Mutating a nanobody against an N-acetyltransferase domain-containing protein

The target was an N-acetyltransferase domain-containing protein, possibly a single domain of it, and the binder was a 124-residue nanobody.

Target sequence: MVVALQRVPESEKEILRNLYALYLHDLSKFTANIKIGADGFFEYEDLHMLWKNDGITPYFIKMNHSIVGFLLLLERPFLKKENDFGINDIFILNQYKGKGIGKQVIENLLEEKRGQYFVIELIKNVPAVTFWKKVYRELNIKFDERKQIIDDEECLVQTFKI

Starting nanobody: QVQLVESGGGLVQAGGSLRLSCAASRRISGNDIMAWFRQAPGKEREFVAKIRWSDGSTTYGDSVKGRFTISRDNAEYLVYLQMDSLKPEDTAVYYCAALLILRRLPEDYVEWYWGQGTQVTVSS

The predicted pose of the binder on its target:
């Protein structure tokens, strides 16, 4: 099983738009702040900026050359202060969940890009919180955690250094 | 990388008015924040006003409240600062700034993008 990150070129923006619609639908279970658009799709309003700023990189998550999800990585110079990286979003298609793909992607990323990371989850998104804590435990990552209200919602802000 | 270009600065008499404009090279949308800051000689950069793009909500620095108005043109990605009842202490270089904010990202985790600034001089 070969799991890889491939940068999403702007020419494939529409594929990423479709994956974000699925991801936002899943997230809408945990927040009232994500609503379906007038055209019947969940729209990622920030999609256009992902190719226009240094330090923002969308990746396809691929398994055996098939797209199985995506990851949005933030880094300098977009980020400031003490964090070198942020994993803003990670999404695996439902058919491929529970197979260790998300953990493998994160492990590969952390081996390549060393530094201080942040991860932010909605507290109500118990599946995401459970996923990240399992990753930290299985990779022996020590992390700091605090609660913070962001966009009027309770979030966990987790930081760690690799 | 977003580029911000200010215009409209100049020399004006105390009590007068001036309107600054800022053009963004890229789409501004969502939770993005556009702002004006100013810096007088020998002083630190001071917050003047900001506007959230999605709902147009505004915040002003105490020293300009009631005299300055920030506004936007959604279609053209323009931000304005209307400055009324100008005082000599308003003399400064005025900078347009942007925060490009993603979902669930704290404002203090990202850098402001800055324009080059435009000089405003208020003579007594």
């Amino acid at each position: 099983m070969v799991v890889a990150l491939q940068r999403v070129p702007e020419s494939e923006k529409e594929i990423l738009r479709n994956l974000y619609a699925l991801y936002l639908h899943d997230l809408s279970k945990f927040t009232a702040n994500i609503k379906i658009g007038a055209d019947g799709f969940f729209e990622y309003e920030d999609l256009h900026m992902l190719w226009k700023n240094d330090g923002i990189t969308p990746y396809f998550i691929k398994m055996n050359h098939s797209i199985v999800g995506f990851l949005l990585l933030l880094e300098r110079p977009f980020l400031k202060k003490e964090n070198d990286f942020g994993i803003n979003d990670i999404f695996i298609l439902n058919q491929y969940k529970g197979k260790g793909i998300g953990k493998q992607v994160i492990e590969n990323l952390l081996e390549e890009k060393r530094g201080q990371y942040f991860v932010i989850e909605l507290i109500k998104n118990v599946p995401a919180v459970t996923f990240w804590k399992k990753v930290y435990r299985e990779l022996n990552i020590k992390f700091d955690e605090r609660k913070q209200i962001i966009d009027d919602e309770e979030c966990l802000v987790q930081t760690f250094k690799i | 990388q977003v580029q911000l270009v200010e215009s409209g600065g100049g020399l004006v008499q105390a009590g007068g008015s001036l309107r600054l404009s800022c053009a963004a090279s890229r789409r501004i949308s969502g939770n993005d924040i556009m702002a004006w800051f100013r810096q007088a000689p020998g002083k630190e950069r001071e917050f003047v006003a900001k506007i959230r793009w999605s709902d147009g909500s505004t915040t002003y620095g105490d020293s300009v409240k009631g005299r300055f108005t920030i506004s936007r043109d959604n279609a053209e990605y323009l931000v304005y600062l209307q400055m009324d009842s100008l005082k000599p202490e308003d003399t400064a270089v005025y900078y347009c700034a942007a925060l490009l904010i993603l979902r669930r990202l704290p404002e203090d985790y990202v850098e402001w993008y800055w324009g080059q600034g435009t000089q405003v001089t208020v003579s007594s």

The site combined helices, strands and loops. Hydrophobic target residues, including M49, L74, F78, F118 and I120, lay among charged ones such as D46, K80 and D89, and the nanobody met them mainly through CDR3. Numbering ran sequentially along each chain, without an antibody numbering scheme.

All structures and effects on binding were computational predictions, and none was measured. Each design was made from, and compared with, the best one so far, called the working design. Mutations were always in the nanobody.

Design 1. L102W and R104I, both in CDR3, were together expected to reduce affinity. L102 had packed against target D46, M49, L74 and F78, whereas tryptophan only grazed target Y44. Isoleucine at 104 lay against target L122, I150, E153 and C155, but gave up arginine's hydrogen bonds and its salt bridge to target D89. Either mutation could have been responsible, and neither was kept.

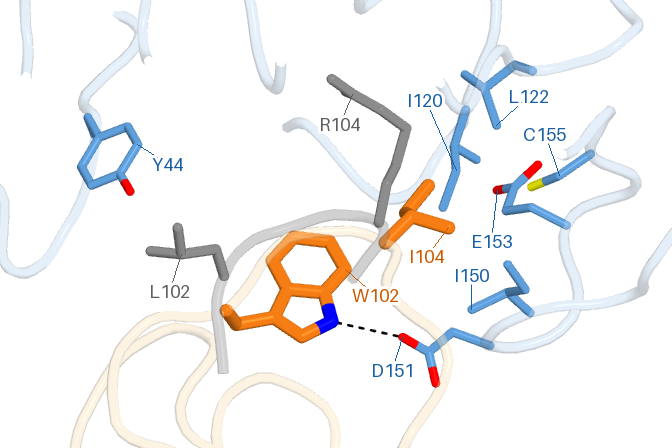
R104I and L102W near target Y44, L122, I150 and C155, with old side chains in gray, new ones in orange and target residues in blue. In every panel, a dashed line is a polar contact in that particular model; only those that persist from model to model count as bonds in the text.

Design 2. With L102K, predicted binding was greatly reduced. The nanobody could no longer be placed reliably on the target, so the lysine's contacts were unknown. A charge was probably poorly tolerated where leucine had nestled against target M49, L74 and F78, even with the target's acidic D46 nearby.

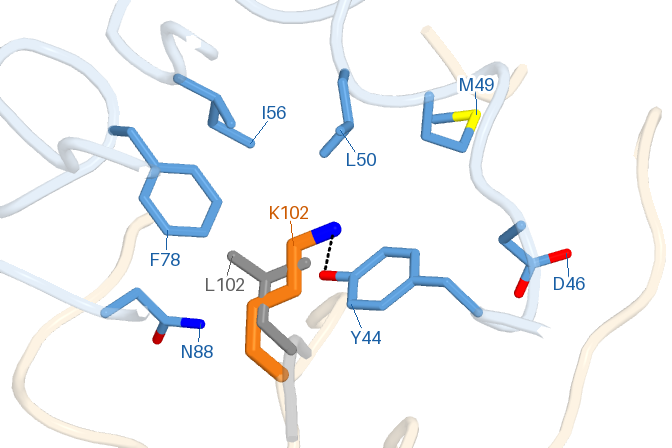
L102K with target Y44, D46, M49 and F78.

Design 3. V110F, farther along CDR3, scored below the working design. Phenylalanine rested on target F78, as valine had. Some contacts formed elsewhere, but nanobody L100 lost target M49, L105 lost target L74, and framework Q1 lost its backbone hydrogen bond to target K52. The larger side chain may have shifted how the loop sat.

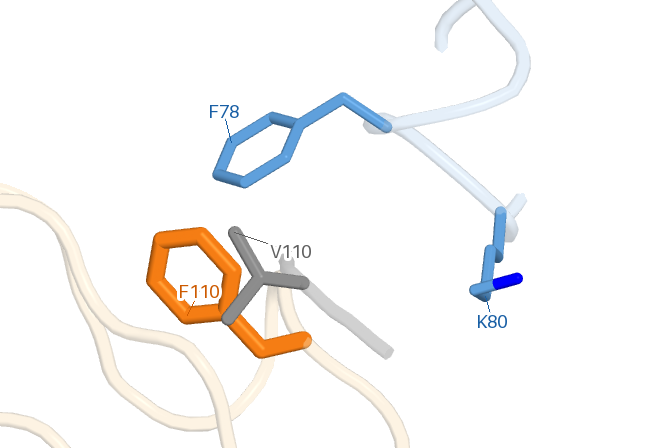
V110F beside target F78 and K80.

Design 4. The CDR3 mutation P106I was expected to hurt binding severely. Proline had packed against target I120 and I150, and its replacement left no dependable model of the complex. Since isoleucine is also hydrophobic, the loss suggested that proline's compact ring or its restraint on the backbone mattered.

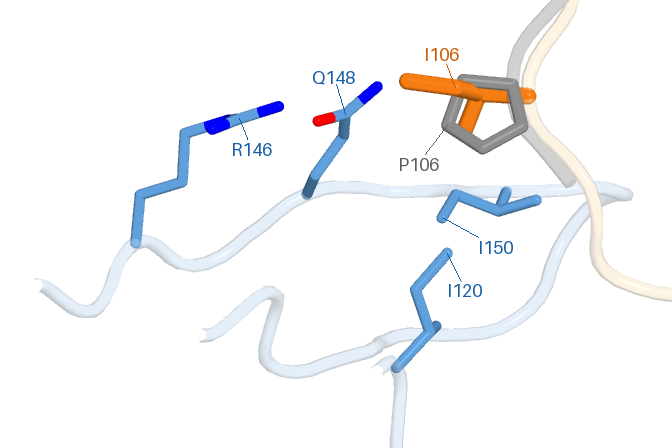
P106I with target I120, R146, Q148 and I150.

Design 5. L102N was expected to reduce affinity. Asparagine packed against target Y44 in place of leucine's partners, and nanobody L100 came away from target M49. A new salt bridge between nanobody R27 and target D46 did not make up the difference. Asparagine is close to leucine in size, so its polarity was the likelier problem.

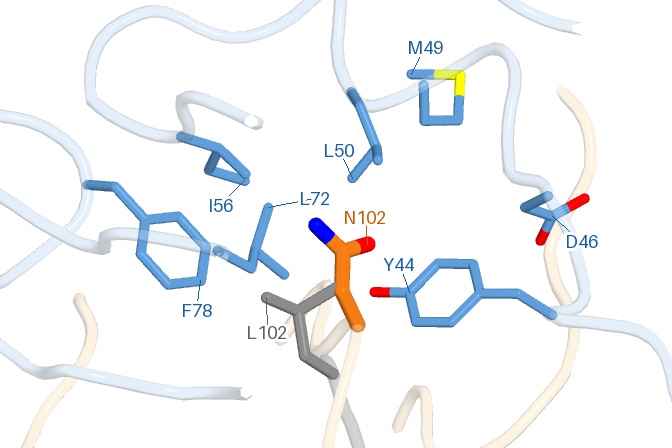
L102N with target Y44, D46, M49 and F78.

Design 6. Y109F and E111D in CDR3 left predicted binding essentially unchanged. Phenylalanine kept the packing on target F118 and the backbone hydrogen bond to target K80, but lacked tyrosine's hydrogen bond to target R146. The shorter acid at 111 gained a salt bridge to target K80 and lost a backbone hydrogen bond to target F78. The effects may have been small or may have cancelled, and the pair was not kept.

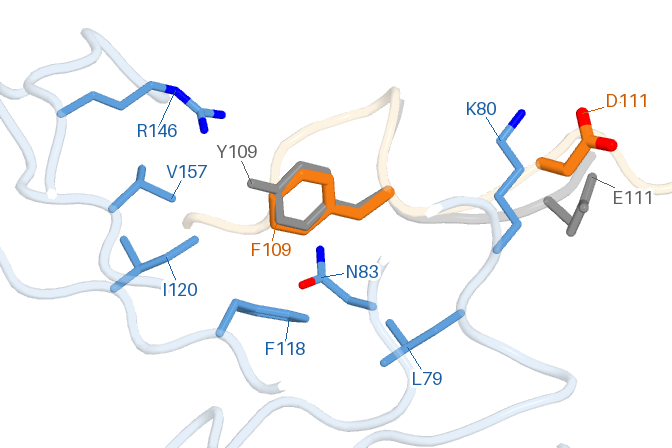
Y109F and E111D near target K80, F118 and R146.

Design 7. I101L, in CDR3, was expected to enhance affinity. Isoleucine had only brushed target D46, and leucine made no lasting contact with the target, so direct contacts did not explain the gain. Nanobody Y109 now also packed against target V157, perhaps because moving the side-chain branch away from the backbone let the loop settle differently. This became the working design.

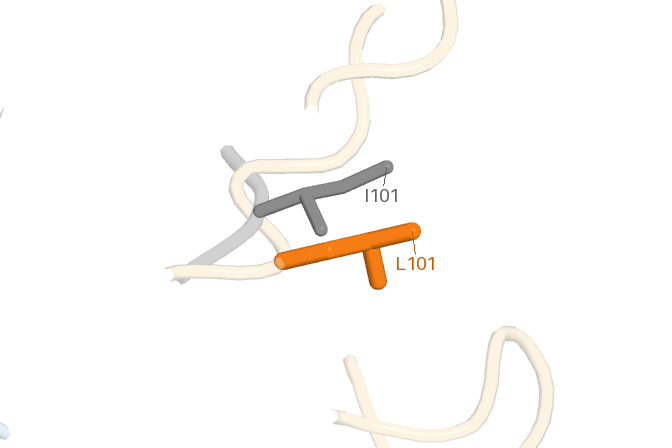
I101L, with no target residue close enough to be drawn.

Design 8. S54Y in CDR2, combined with E111Q, scored level with the working design. Position 54 stayed clear of the target with either residue. Glutamine at 111 preserved the backbone hydrogen bond to target F78 and the packing on target K80, suggesting that a negative charge was unnecessary there. Nanobody R103 lost a salt bridge to target D89. Neither mutation was carried forward.

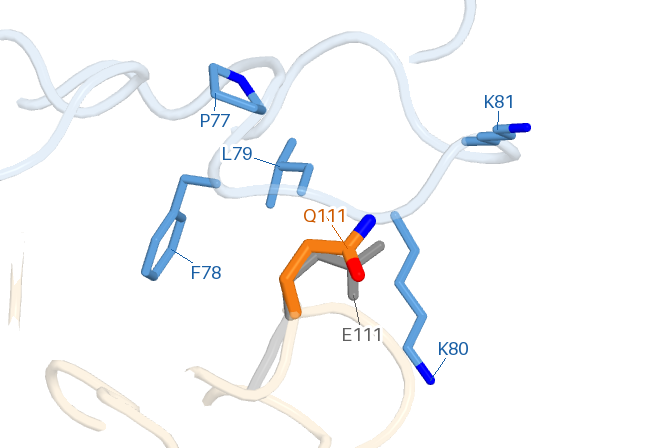
E111Q beside target F78, L79 and K80.

Design 9. L102Y with its CDR3 neighbour R103K scored far below the working design. Tyrosine retained target D46 and F78 and reached target M49 and I56, but lost target L74. R103 had formed a hydrogen bond to target Y23 and a salt bridge to target D89, while lysine merely skimmed target N88. Nanobody E111 also lost its backbone bond to target F78. A poorly fitting ring and the loss of arginine's polar contacts were both plausible causes, and could not be separated.

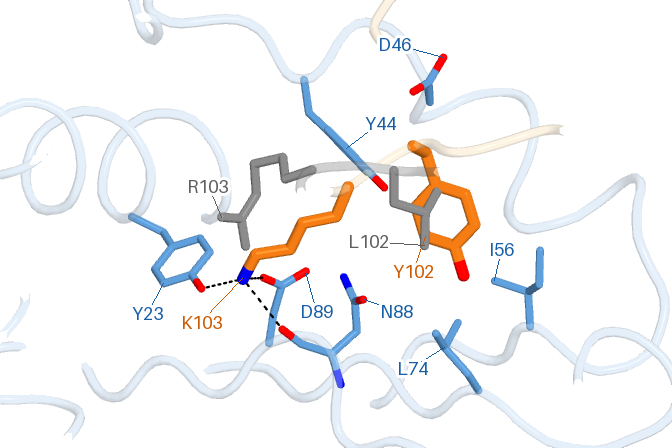
L102Y and R103K with target Y23, D46, L74, N88 and D89.

Design 10. S29T in CDR1 and D55G in CDR2 were expected to have little net effect on affinity. Serine had packed against target E45, whereas threonine made only glancing contact with target E45 and D46. Position 55 remained off the interface. Nanobody N31 gained hydrogen bonds to those two acids, while backbone bonds to target K52 and F78 disappeared. The exchange appeared roughly even, and the working design stood.

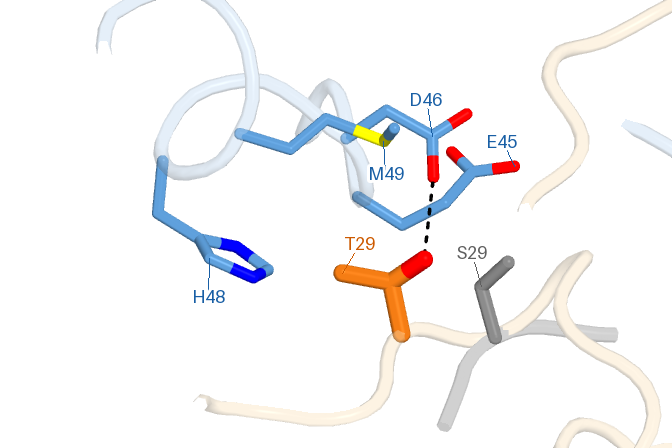
S29T near target E45, D46, H48 and M49.

Design 11. Predicted binding was reduced by V110M and Y113S, both in CDR3. Methionine still lay on target F78, but serine could not maintain tyrosine's hydrogen bond to target N53. The cost could have come from that loss, from the longer side chain at 110, or from both.

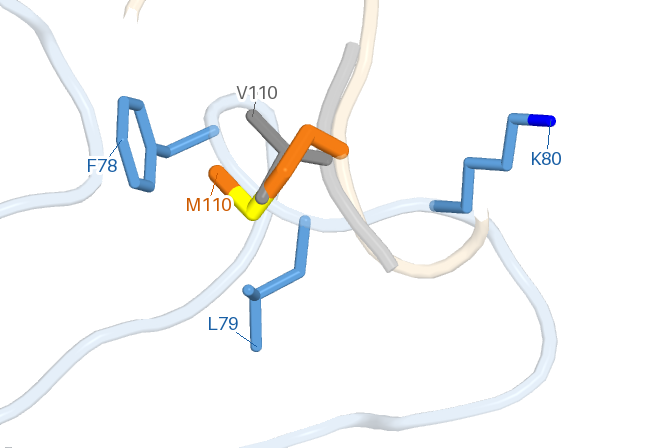
V110M beside target F78, L79 and K80.

Design 12. G30N in CDR1 together with Y109E was expected to reduce affinity sharply. Position 30 remained in marginal contact with target E45. Glutamate at 109 formed a hydrogen bond to target N83 and still touched target F118, but lost tyrosine's contacts with target K80, R146 and V157. Nanobody E111 lost its backbone bond to target F78 as well. Replacing a ring with a charge on this hydrophobic surface seemed the likelier cause, although losing glycine's flexibility might have contributed.

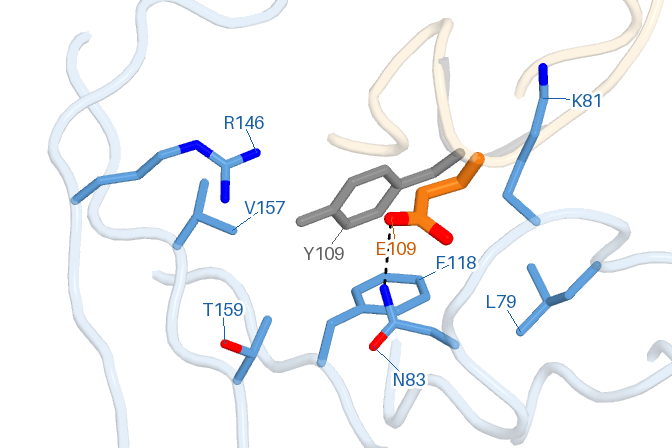
Y109E with target N83, F118, R146 and V157.

Design 13. With D32E in CDR1 and Y109F, predicted binding was improved. Nanobody D32 had sat close to target D46, like charge against like. Glutamate avoided that pairing and lightly touched target M49, while nanobody N31 packed against and hydrogen-bonded to target D46. Phenylalanine at 109 gave up the bond to target R146 but added target I120 to its packing on F118 and V157. Nanobody Y113 lost its bond to target N53. Relieved repulsion and better ring packing may each have helped, though Y109F had brought no net gain alongside E111D in design 6. Both mutations joined I101L in the working design.

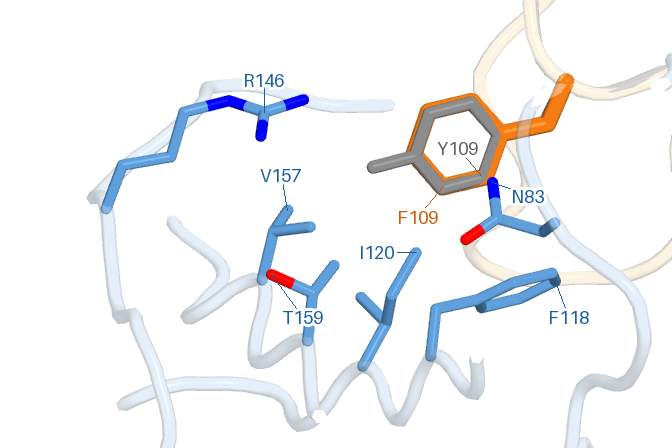
Y109F with target F118, I120, R146 and V157.

Design 14. V110Y scored far below the working design. Tyrosine stayed on target F78, but nanobody L105 lost its packing on that residue, and R104 lost a hydrogen bond to the backbone of target I120. As with phenylalanine, and possibly methionine, extra bulk at 110 seemed to unsettle the loop while finding no new partner.

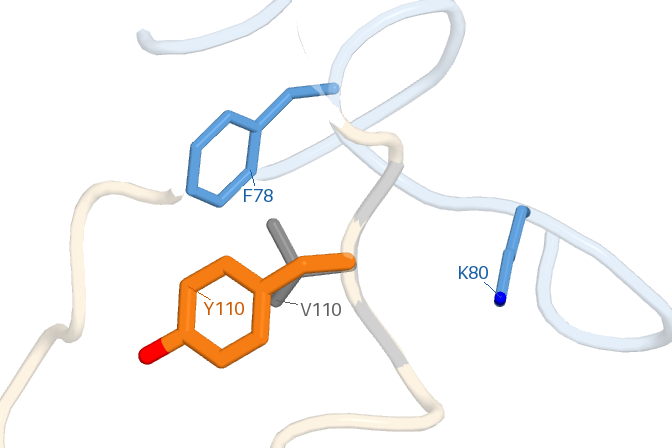
V110Y next to target F78 and K80.

Design 15. Predicted binding was about the same with D108S in CDR3. Aspartate had bridged to target K81 in the starting design, but by this stage it only grazed target K80, as did serine. Nanobody N31 and R103 picked up polar contacts with target E45 to no clear benefit, and the mutation was set aside.

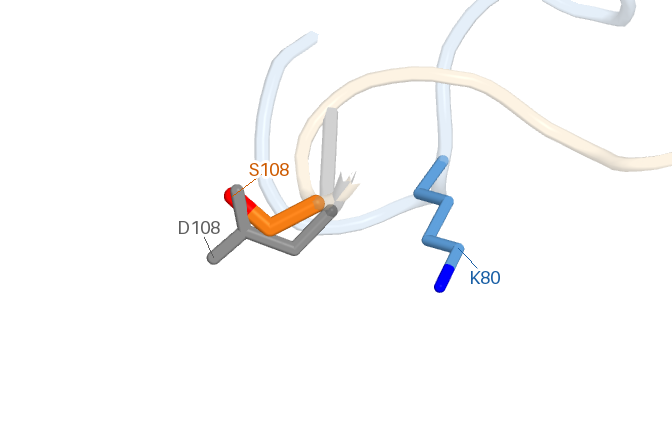
D108S near target K80.

Design 16. D108W was expected neither to help nor to hurt. Tryptophan made only slight contact with target K80 and Q148, and nanobody R103 again bridged to target E45. Tolerance of both a small and a very large residue suggested that 108 lay at the exposed edge of the interface. Aspartate was retained.

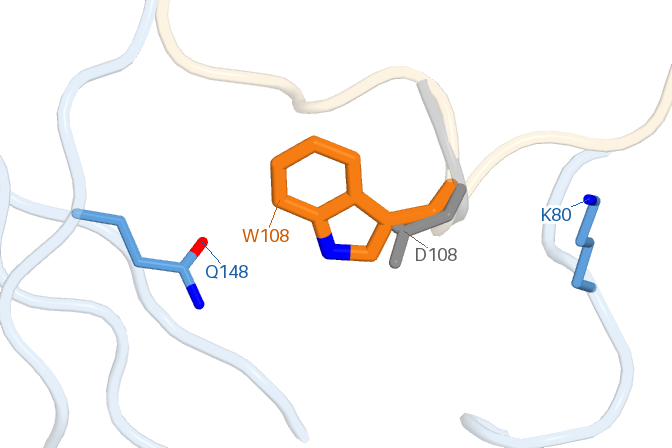
D108W near target K80 and Q148.

Design 17. R104G scored on a par with the working design. Arginine had formed a salt bridge to target D89, hydrogen-bonded to the backbone of target N88 and I120, and packed along target I120, E121 and L122. Glycine offered only a backbone hydrogen bond to target D151. The contacts did not explain why so large a loss cost so little. The result cast more suspicion on L102W in design 1, although isoleucine at 104 was never tested alone. Arginine stayed.

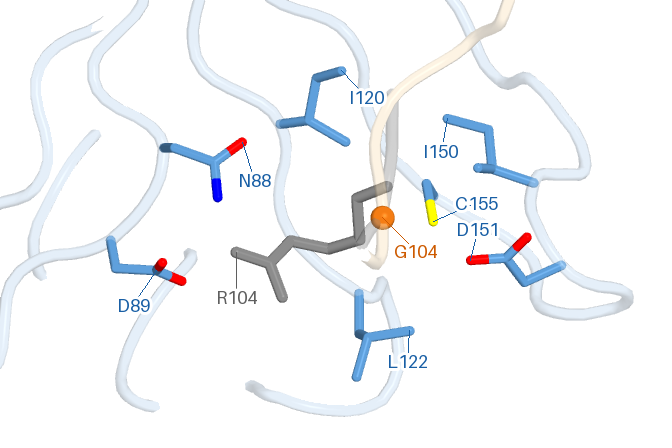
R104G with target N88, D89, I120, L122 and D151.

The best design overall was design 13, carrying D32E, I101L and Y109F. Its predicted binding was much improved over the start, and its interface was modelled with confidence.

Final nanobody: QVQLVESGGGLVQAGGSLRLSCAASRRISGNEIMAWFRQAPGKEREFVAKIRWSDGSTTYGDSVKGRFTISRDNAEYLVYLQMDSLKPEDTAVYYCAALLLLRRLPEDFVEWYWGQGTQVTVSS

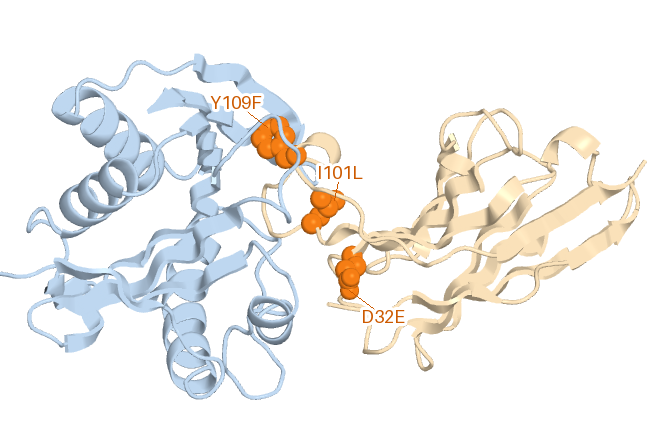
The final complex, with the target in pale blue, the nanobody in pale orange and side chains that differ from the start as orange spheres.

The predictions favored a CDR3 fitted closely to the target's hydrophobic surface. They called for leucine at 102 against target L74, proline at 106 against target I120 and I150, a small valine at 110 on target F78, and an aromatic ring at 109 over target F118 and V157. Nanobody L100 and L105 added packing but were never varied, and backbone hydrogen bonds from 109 and 111 held the target's F78–K80 loop. Leucine was preferred to isoleucine at 101, apparently indirectly, and glutamate at 32 was favored in combination with F109. Positions 54, 55, 108 and 111 looked permissive, and even the well-connected R104 could give way to glycine. The changes to avoid were polar, charged or probably aromatic residues at 102, larger side chains at 110, loss of the proline at 106, and probably an acid at 109 or one crowding target D46.